Q: The target is cytochrome c from Sphingobium.

Target sequence: MKNIALVAICLPLILTACQKHSAHAGGTEVRSGVLHEAMKDVVAPQAQILWDVSNRGMNDEGAPDGSRLTDEDWAKIIAAGASLEAKATELAETKKIVVARPGETIQDQENPGASTPQQVQAFIDKDPESFSAMAQALAQSGKEFSEAAKQRDAVKLAALSGALDQVCEDCHLRYWYPQQATPQ

Starting minibinder sequence: MSLVKYQELLKEAEKRVEKSNESELEKRKLFRKIFDLLRFVYLNIHAIVPEKKMKKFEKKFNKLMKKVRKV

Co-folded model of the target and the binder:
Amino acid sequence: MKNIALVAICLPLILTACQKHSAHAGGTEVRSGVLHEAMKDVVAPQAQILWDVSNRGMNDEGAPDGSRLTDEDWAKIIAAGASLEAKATELAETKKIVVARPGETIQDQENPGASTPQQVQAFIDKDPESFSAMAQALAQSGKEFSEAAKQRDAVKLAALSGALDQVCEDCHLRYWYPQQATPQ
Amino acid sequence: MSLVKYQELLKEAEKRVEKSNESELEKRKLFRKIFDLLRFVYLNIHAIVPEKKMKKFEKKFNKLMKKVRKV
């Protein structure tokens, strides 16, 4: 009876601990080696958080006002900045970027002024070091957001919010819209 | 209209507001609206945008352009 009771108690505790540890330790990192999915599933949602929270830190005259941000707001920026940094670093360190799986589509791909997934792939493959440098700029942006939020620096937060627009636009103009003036 | 075309028109609107005689406060209000719409493009070019979301964006765009044409 003692041996059966000890085994039964140990089994539930072991299983609970293993399940909790395995679920937490096995918590899936985003398995995106596919660029358009990394942009859609991680980069875009994190950038949205950074912009939305940064906007709350602006007064009605458009000047930074950190008193408008709660502790939760600062924590959201720290987390979103770190997630953006991690994903962008992964992209910068990927030797062979895959833009899309076969059959996957992106917005505007049938518009003559926008790139297809295959054209984006070709542009990156032609100069992978330039893509990596742009991904590093995005990673640096995420890092600086987290650092500014740790210091509760609303002035820096506002500057970083505007700079993120430029980081996004530069990459998209190079790869998604390289022919901006192309007639419709 | 494609997101690429919206992006081009929003950049043109930004230049028009910058060159306008509006006060700095009014320019900042218009720039905020322009930047919010440009961010929609950056966030959504990576995948197909649902029609309902696109129509909401287009309504905001048209409302903004009415204001920008008057500056």

A: All structures and binding outcomes discussed here are computed predictions, and none comes from an experiment.

Q: How does p.Arg39Lys/p.Val49Ser compare with the starting binder?

A: Predicted affinity falls sharply. In the starting binder, Arg39 on helix 2 lies against target Trp51 and forms a salt bridge with Asp165, while loop residue Val49 contacts target Gln107. The mutant cannot be placed reliably. Lysine keeps the charge but lacks arginine's flat guanidinium group, which may matter, though either edit could be responsible.

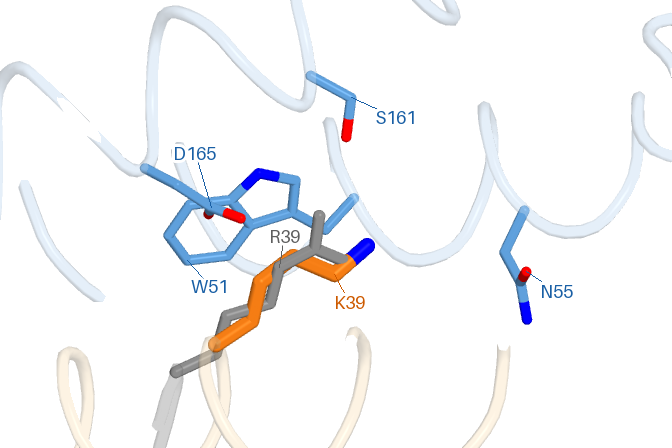
The p.Arg39Lys edit, with the old side chain gray, the new one orange, and target Trp51, Asn55, Ser161 and Asp165 blue. These views use one predicted model apiece and draw its polar contacts as dashes; the text counts only contacts that most of the models share.

Q: What about p.Phe35Asp/p.Ala47Ser/p.Ile48Pro?

A: This mutant is superior by the score and becomes the running best. In the binder's loop, Ser47 keeps alanine's contact with target Lys40 and adds a hydrogen bond to His36. Pro48 settles against target Thr105 and Ile106, which isoleucine only grazes. Together these gains may outweigh placing binder Asp35, on helix 2, near the like charge of target Asp165.

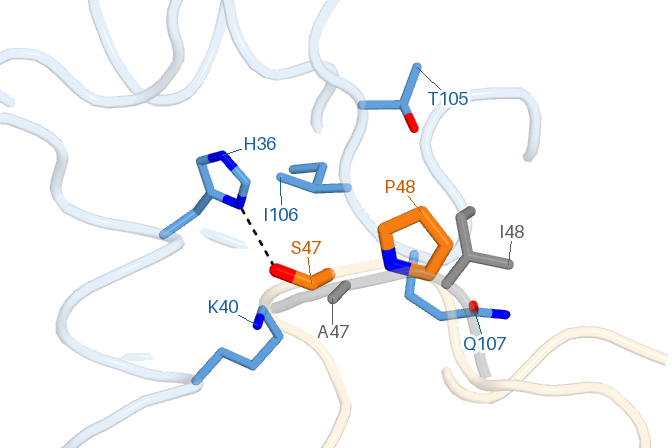
The p.Ala47Ser/p.Ile48Pro edits beside target His36, Lys40, Thr105 and Ile106.

Q: On that background, what does p.Val4Lys/p.Arg32Asn/p.Pro48Trp do?

A: It is far inferior by the score. On binder helix 1, Lys4 loses valine's packing against target Asp108 and Ala114 and its backbone hydrogen bond to Gln180. Trp48 only skims the target patch where proline rests, and binder position 32 makes little contact either way. Compact side chains may fit better at 4 and 48.

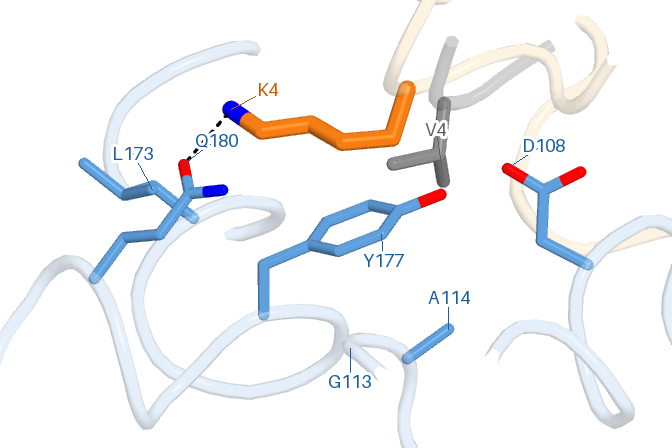
The p.Val4Lys edit among target Asp108, Ala114, Tyr177 and Gln180.

Q: And p.Arg39Val alone?

A: Predicted affinity falls steeply, and no dependable bound arrangement emerges. Short, neutral valine cannot form the salt bridge to target Asp165 and probably covers less of Trp51.

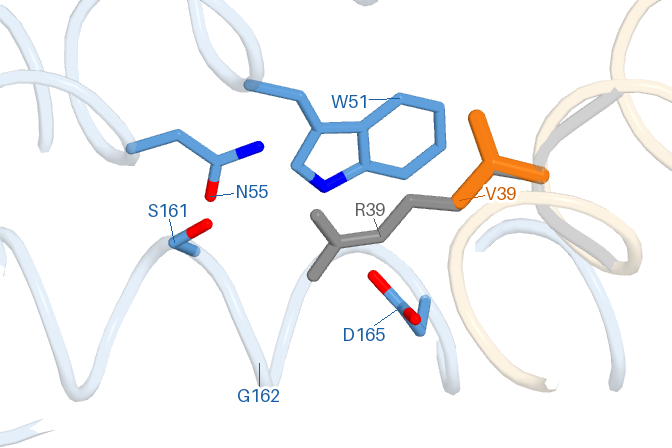
The p.Arg39Val edit, overlaid on the earlier pose, near target Trp51 and Asp165.

Q: How does p.Arg39Ser/p.Leu43Ser fare?

A: It is far inferior to the running best by the score. Binder Leu43, a helical turn from Arg39, normally rests on target Ala44, Gln48 and Trp51. Two small polar serines plausibly leave that surface uncovered, but the mutant's placement is too uncertain to show it.

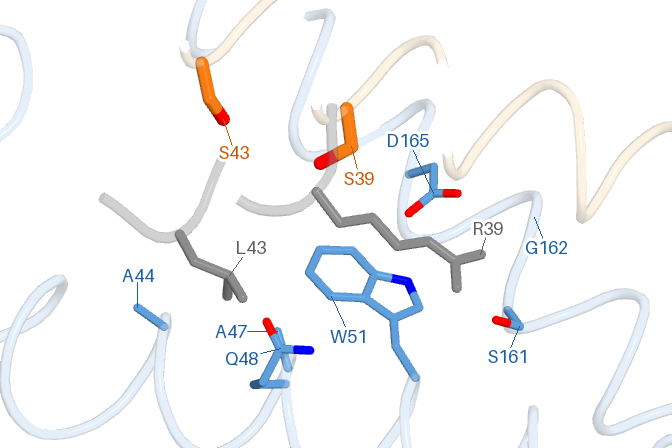
The p.Arg39Ser/p.Leu43Ser edits facing target Ala44, Gln48, Trp51 and Asp165.

Q: What happens with p.Lys5Glu/p.Asn62Asp?

A: Predicted affinity rises, and both edits join the running best. Glu5 on binder helix 1 hydrogen-bonds to target Asn111, whereas lysine has no lasting partner. Position 62 on helix 3 makes no stable target contact before or after. The new bond is a plausible cause, although the edits are not separated.

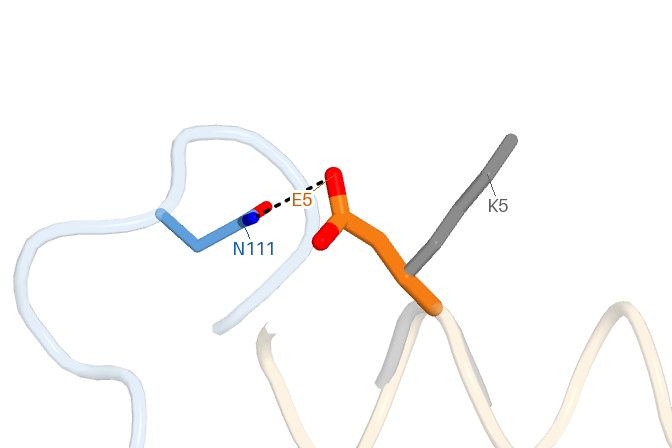
The p.Lys5Glu edit next to target Asn111.

Q: What of p.Arg39Thr/p.His46Gln/p.Ser47Tyr?

A: There is a large fall in predicted affinity, with no trustworthy model of the complex. Besides removing Arg39, the edits replace binder His46, which hydrogen-bonds to target His172, and Ser47, which bonds to target His36. Losing arginine might suffice, so the cost of the loop edits is unknown.

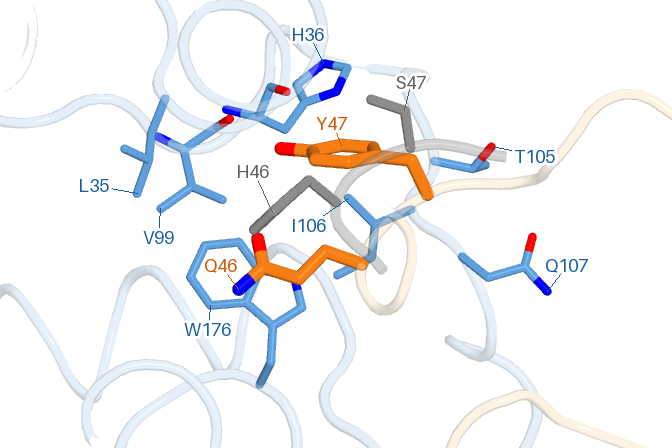
The p.His46Gln/p.Ser47Tyr edits, overlaid on the earlier pose, near target His36, Ile106 and Trp176.

Q: How does p.Ser2Asn/p.Arg28Lys/p.Arg39Met compare?

A: By the score it is far inferior, and its position on the target is unresolved. In the running best, Ser2 hydrogen-bonds to target Asn111 and Arg28 to the backbone of target Glu61. Methionine at 39 offers length without charge, so the missing salt bridge is one possible cause.

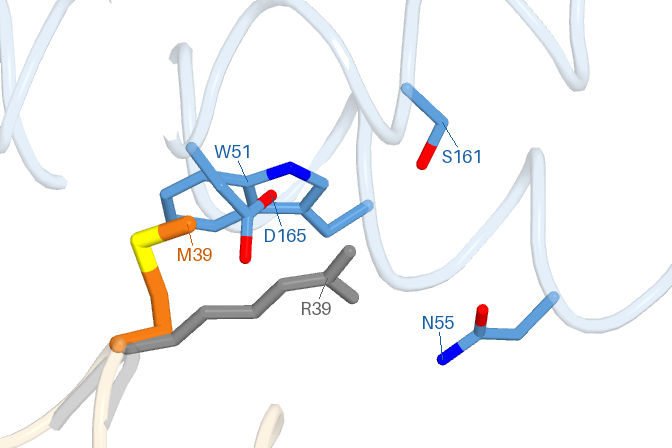
The p.Arg39Met edit, overlaid on the earlier pose, beside target Trp51 and Asp165.

Q: What does the charge reversal p.Glu8Lys do?

A: Predicted affinity is essentially unchanged, and the edit is not kept. Glu8 on binder helix 1 hydrogen-bonds to target Gln180, which lysine merely brushes. Either that bond contributes little, or new contacts compensate, such as binder Leu25 against target Glu61.

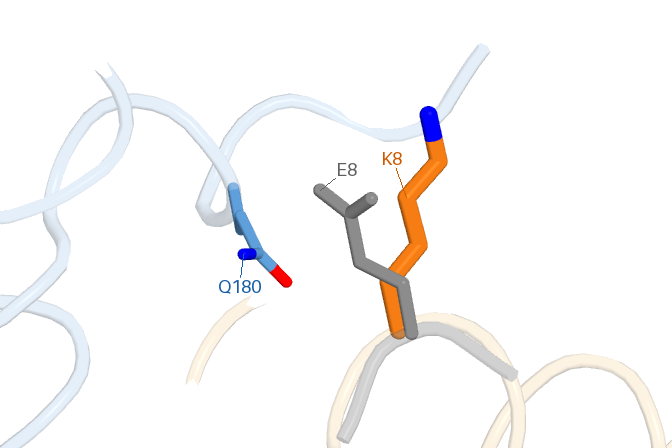
The p.Glu8Lys edit near target Gln180.

Q: And an aromatic ring, with p.Arg39Tyr?

A: Predicted affinity falls a long way, leaving no reliable pose. Tyrosine could in principle stack on target Trp51, but it brings no positive charge for Asp165. Bulk alone seems insufficient here.

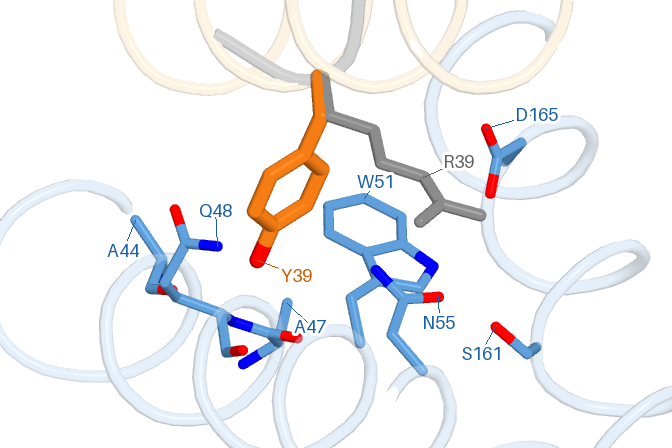
The p.Arg39Tyr edit, overlaid on the earlier pose, with target Gln48, Trp51 and Asp165.

Q: How does p.His46Phe turn out?

A: It is inferior by the score. In the binder's loop, phenylalanine preserves the packing against target His36, Met39 and Trp176, but rests against His172 without histidine's hydrogen bond. Binder Tyr42 also loses its bond to target Glu169. The site appears to prefer a ring with polar atoms.

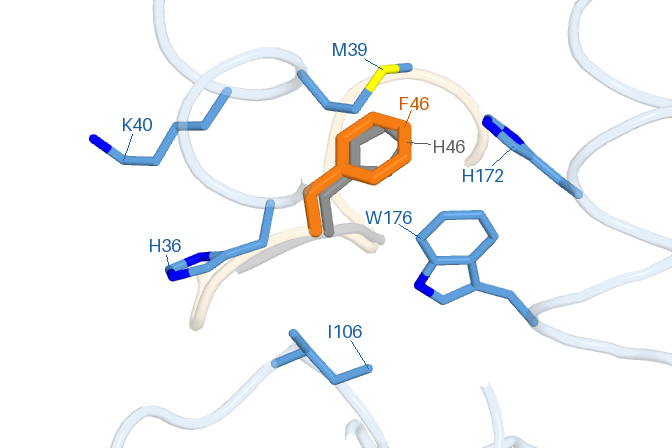
The p.His46Phe edit among target His36, Met39, His172 and Trp176.

Q: What about p.Leu3Ser/p.Tyr42Gln/p.Ser47Asp?

A: Predicted affinity falls. The binder gains polar contacts: Ser3 with target Asp108, Gln42 with target His172, and a salt bridge from Asp47 to target Lys40. However, it gives up leucine's packing on target Gln107, tyrosine's contact with Asp165 and bond to Glu169, and serine's bond to the His36 backbone. The new pairings apparently do not repay those losses.

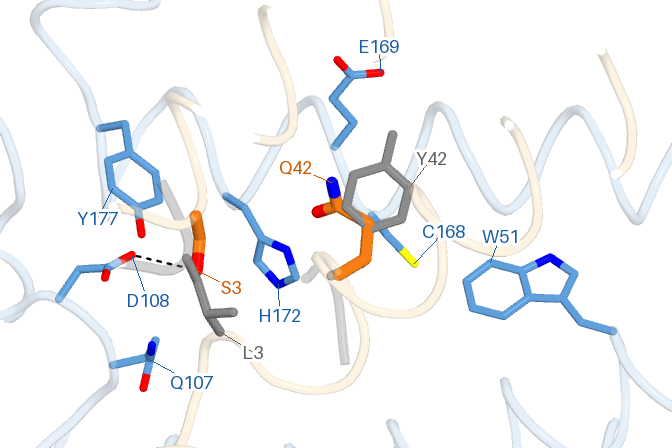
The p.Leu3Ser/p.Tyr42Gln edits with target Gln107, Asp108, Glu169 and His172.

Q: And p.Leu3Met/p.Arg28Met/p.Ser47Asp?

A: This mutant is also inferior by the score. Binder Met3 keeps leucine's contacts, but Met28 loses the hydrogen bond to target Glu61, and Asp47 again lacks the bond to the backbone of target His36. Both Asp47 mutants also lose the link from binder Glu5 to target Asn111. Aspartate is therefore suspect, though never tested alone.

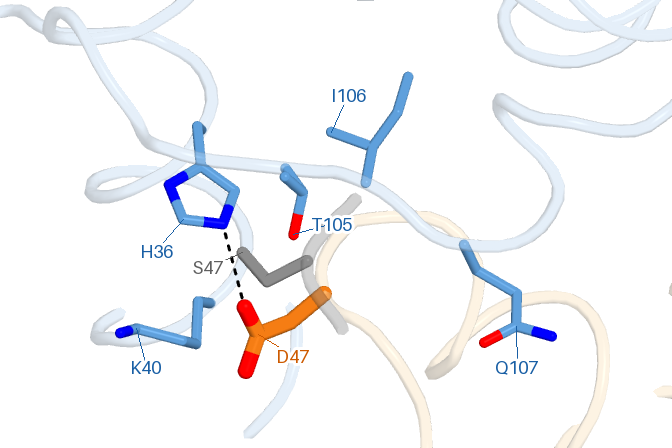
The p.Ser47Asp edit beside target His36 and Lys40.

Q: What does p.Gln7His do?

A: Predicted affinity rises, making this the running best. On binder helix 1, histidine keeps glutamine's packing against target Tyr177 and adds hydrogen bonds to Glu169 and Gln180. Its rigid ring can both donate and accept, which probably suits bridging them, even though binder Tyr42 gives up its own bond to Glu169.

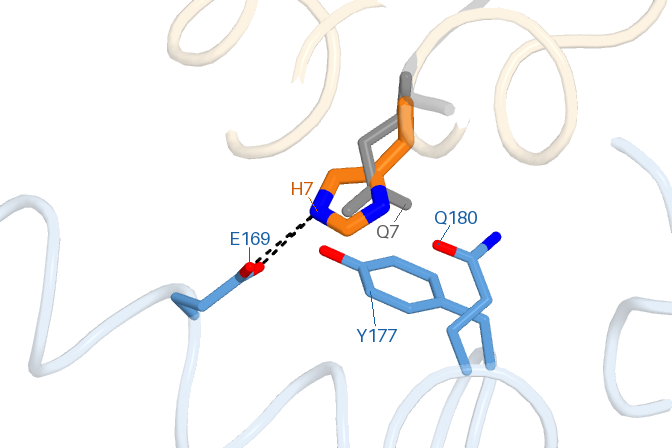
The p.Gln7His edit with target Glu169, Tyr177 and Gln180.

Q: How does p.Leu25Asn/p.Arg32Leu compare with that?

A: It is about level by the score, so the running best stands. On binder helix 2, Leu25 and Arg32 only graze the target loop from Asn59 to Gly62, and their replacements make no persistent contact. This edge seems to contribute little.

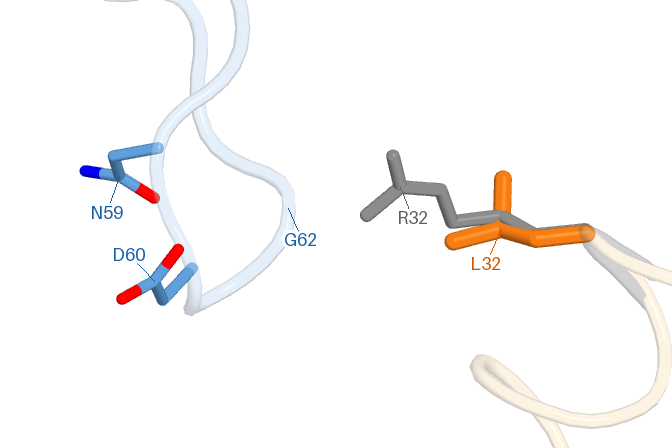
The p.Arg32Leu edit near target Asn59, Asp60 and Gly62.

Q: What happens with p.Leu43Val/p.Asn44Leu?

A: Predicted affinity falls sharply. Binder Val43 still meets target Ala44 and Gln48 but no longer reaches Trp51, and the salt bridge from binder Lys11 to target Glu169 disappears. Position 44 hardly contacts the target in either form. The shorter side chain at 43 is the likelier cause, but Leu44 cannot be cleared.

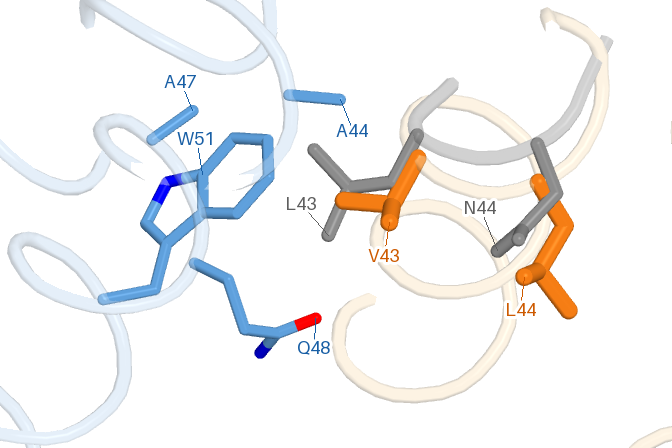
The p.Leu43Val/p.Asn44Leu edits with target Ala44, Gln48 and Trp51.

Q: And p.Leu43Met?

A: Predicted affinity holds roughly steady, and leucine stays. Methionine covers the same target residues, Ala44, Gln48 and Trp51, suggesting that this position needs a hydrophobic side chain with enough reach.

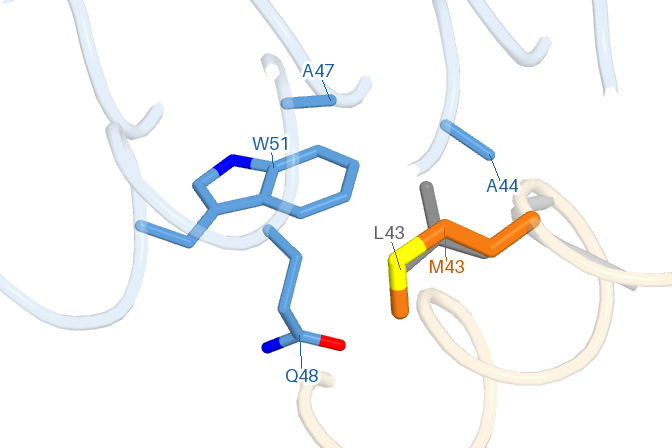
The p.Leu43Met edit facing target Ala44, Gln48 and Trp51.

Q: Which design is best overall?

A: The one carrying p.Lys5Glu/p.Gln7His/p.Phe35Asp/p.Ala47Ser/p.Ile48Pro/p.Asn62Asp. It is far superior to the start by the score, and its interface is predicted with confidence.

Its sequence: MSLVEYHELLKEAEKRVEKSNESELEKRKLFRKIDDLLRFVYLNIHSPVPEKKMKKFEKKFDKLMKKVRKV

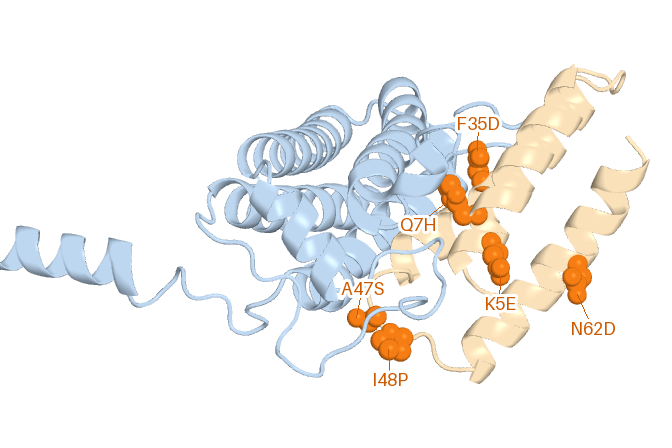
The final complex, with the target pale blue, the binder pale orange and the side chains that differ from the start as orange spheres.

Q: What does this target want from a binder?

A: Most clearly, the predictions favor arginine at binder position 39, lying on target Trp51 and pairing with Asp165. Beside it, they favor leucine or methionine at 43, long enough to reach the same tryptophan. Binder Tyr42 extends that packing across target Cys168, Glu169 and His172.

In the binder's loop, they favor histidine at 46, which both packs and hydrogen-bonds. Small polar Ser47 and compact Pro48 also appear suitable, though they arrive together with Asp35. Near the binder's N-terminus, hydrophobic Leu3 and Val4 rest on target Gln107 and Asp108, Glu5 bonds to target Asn111, and histidine is preferred to glutamine at 7. Binder positions 8, 25 and 32 look tolerant of the edits tried.

The predictions argue against replacing Arg39 or putting a nonpolar ring at 46. Less certainly, because the evidence comes from combined edits, they disfavor short side chains at 43, lysine at 4, tryptophan at 48 and aspartate at 47.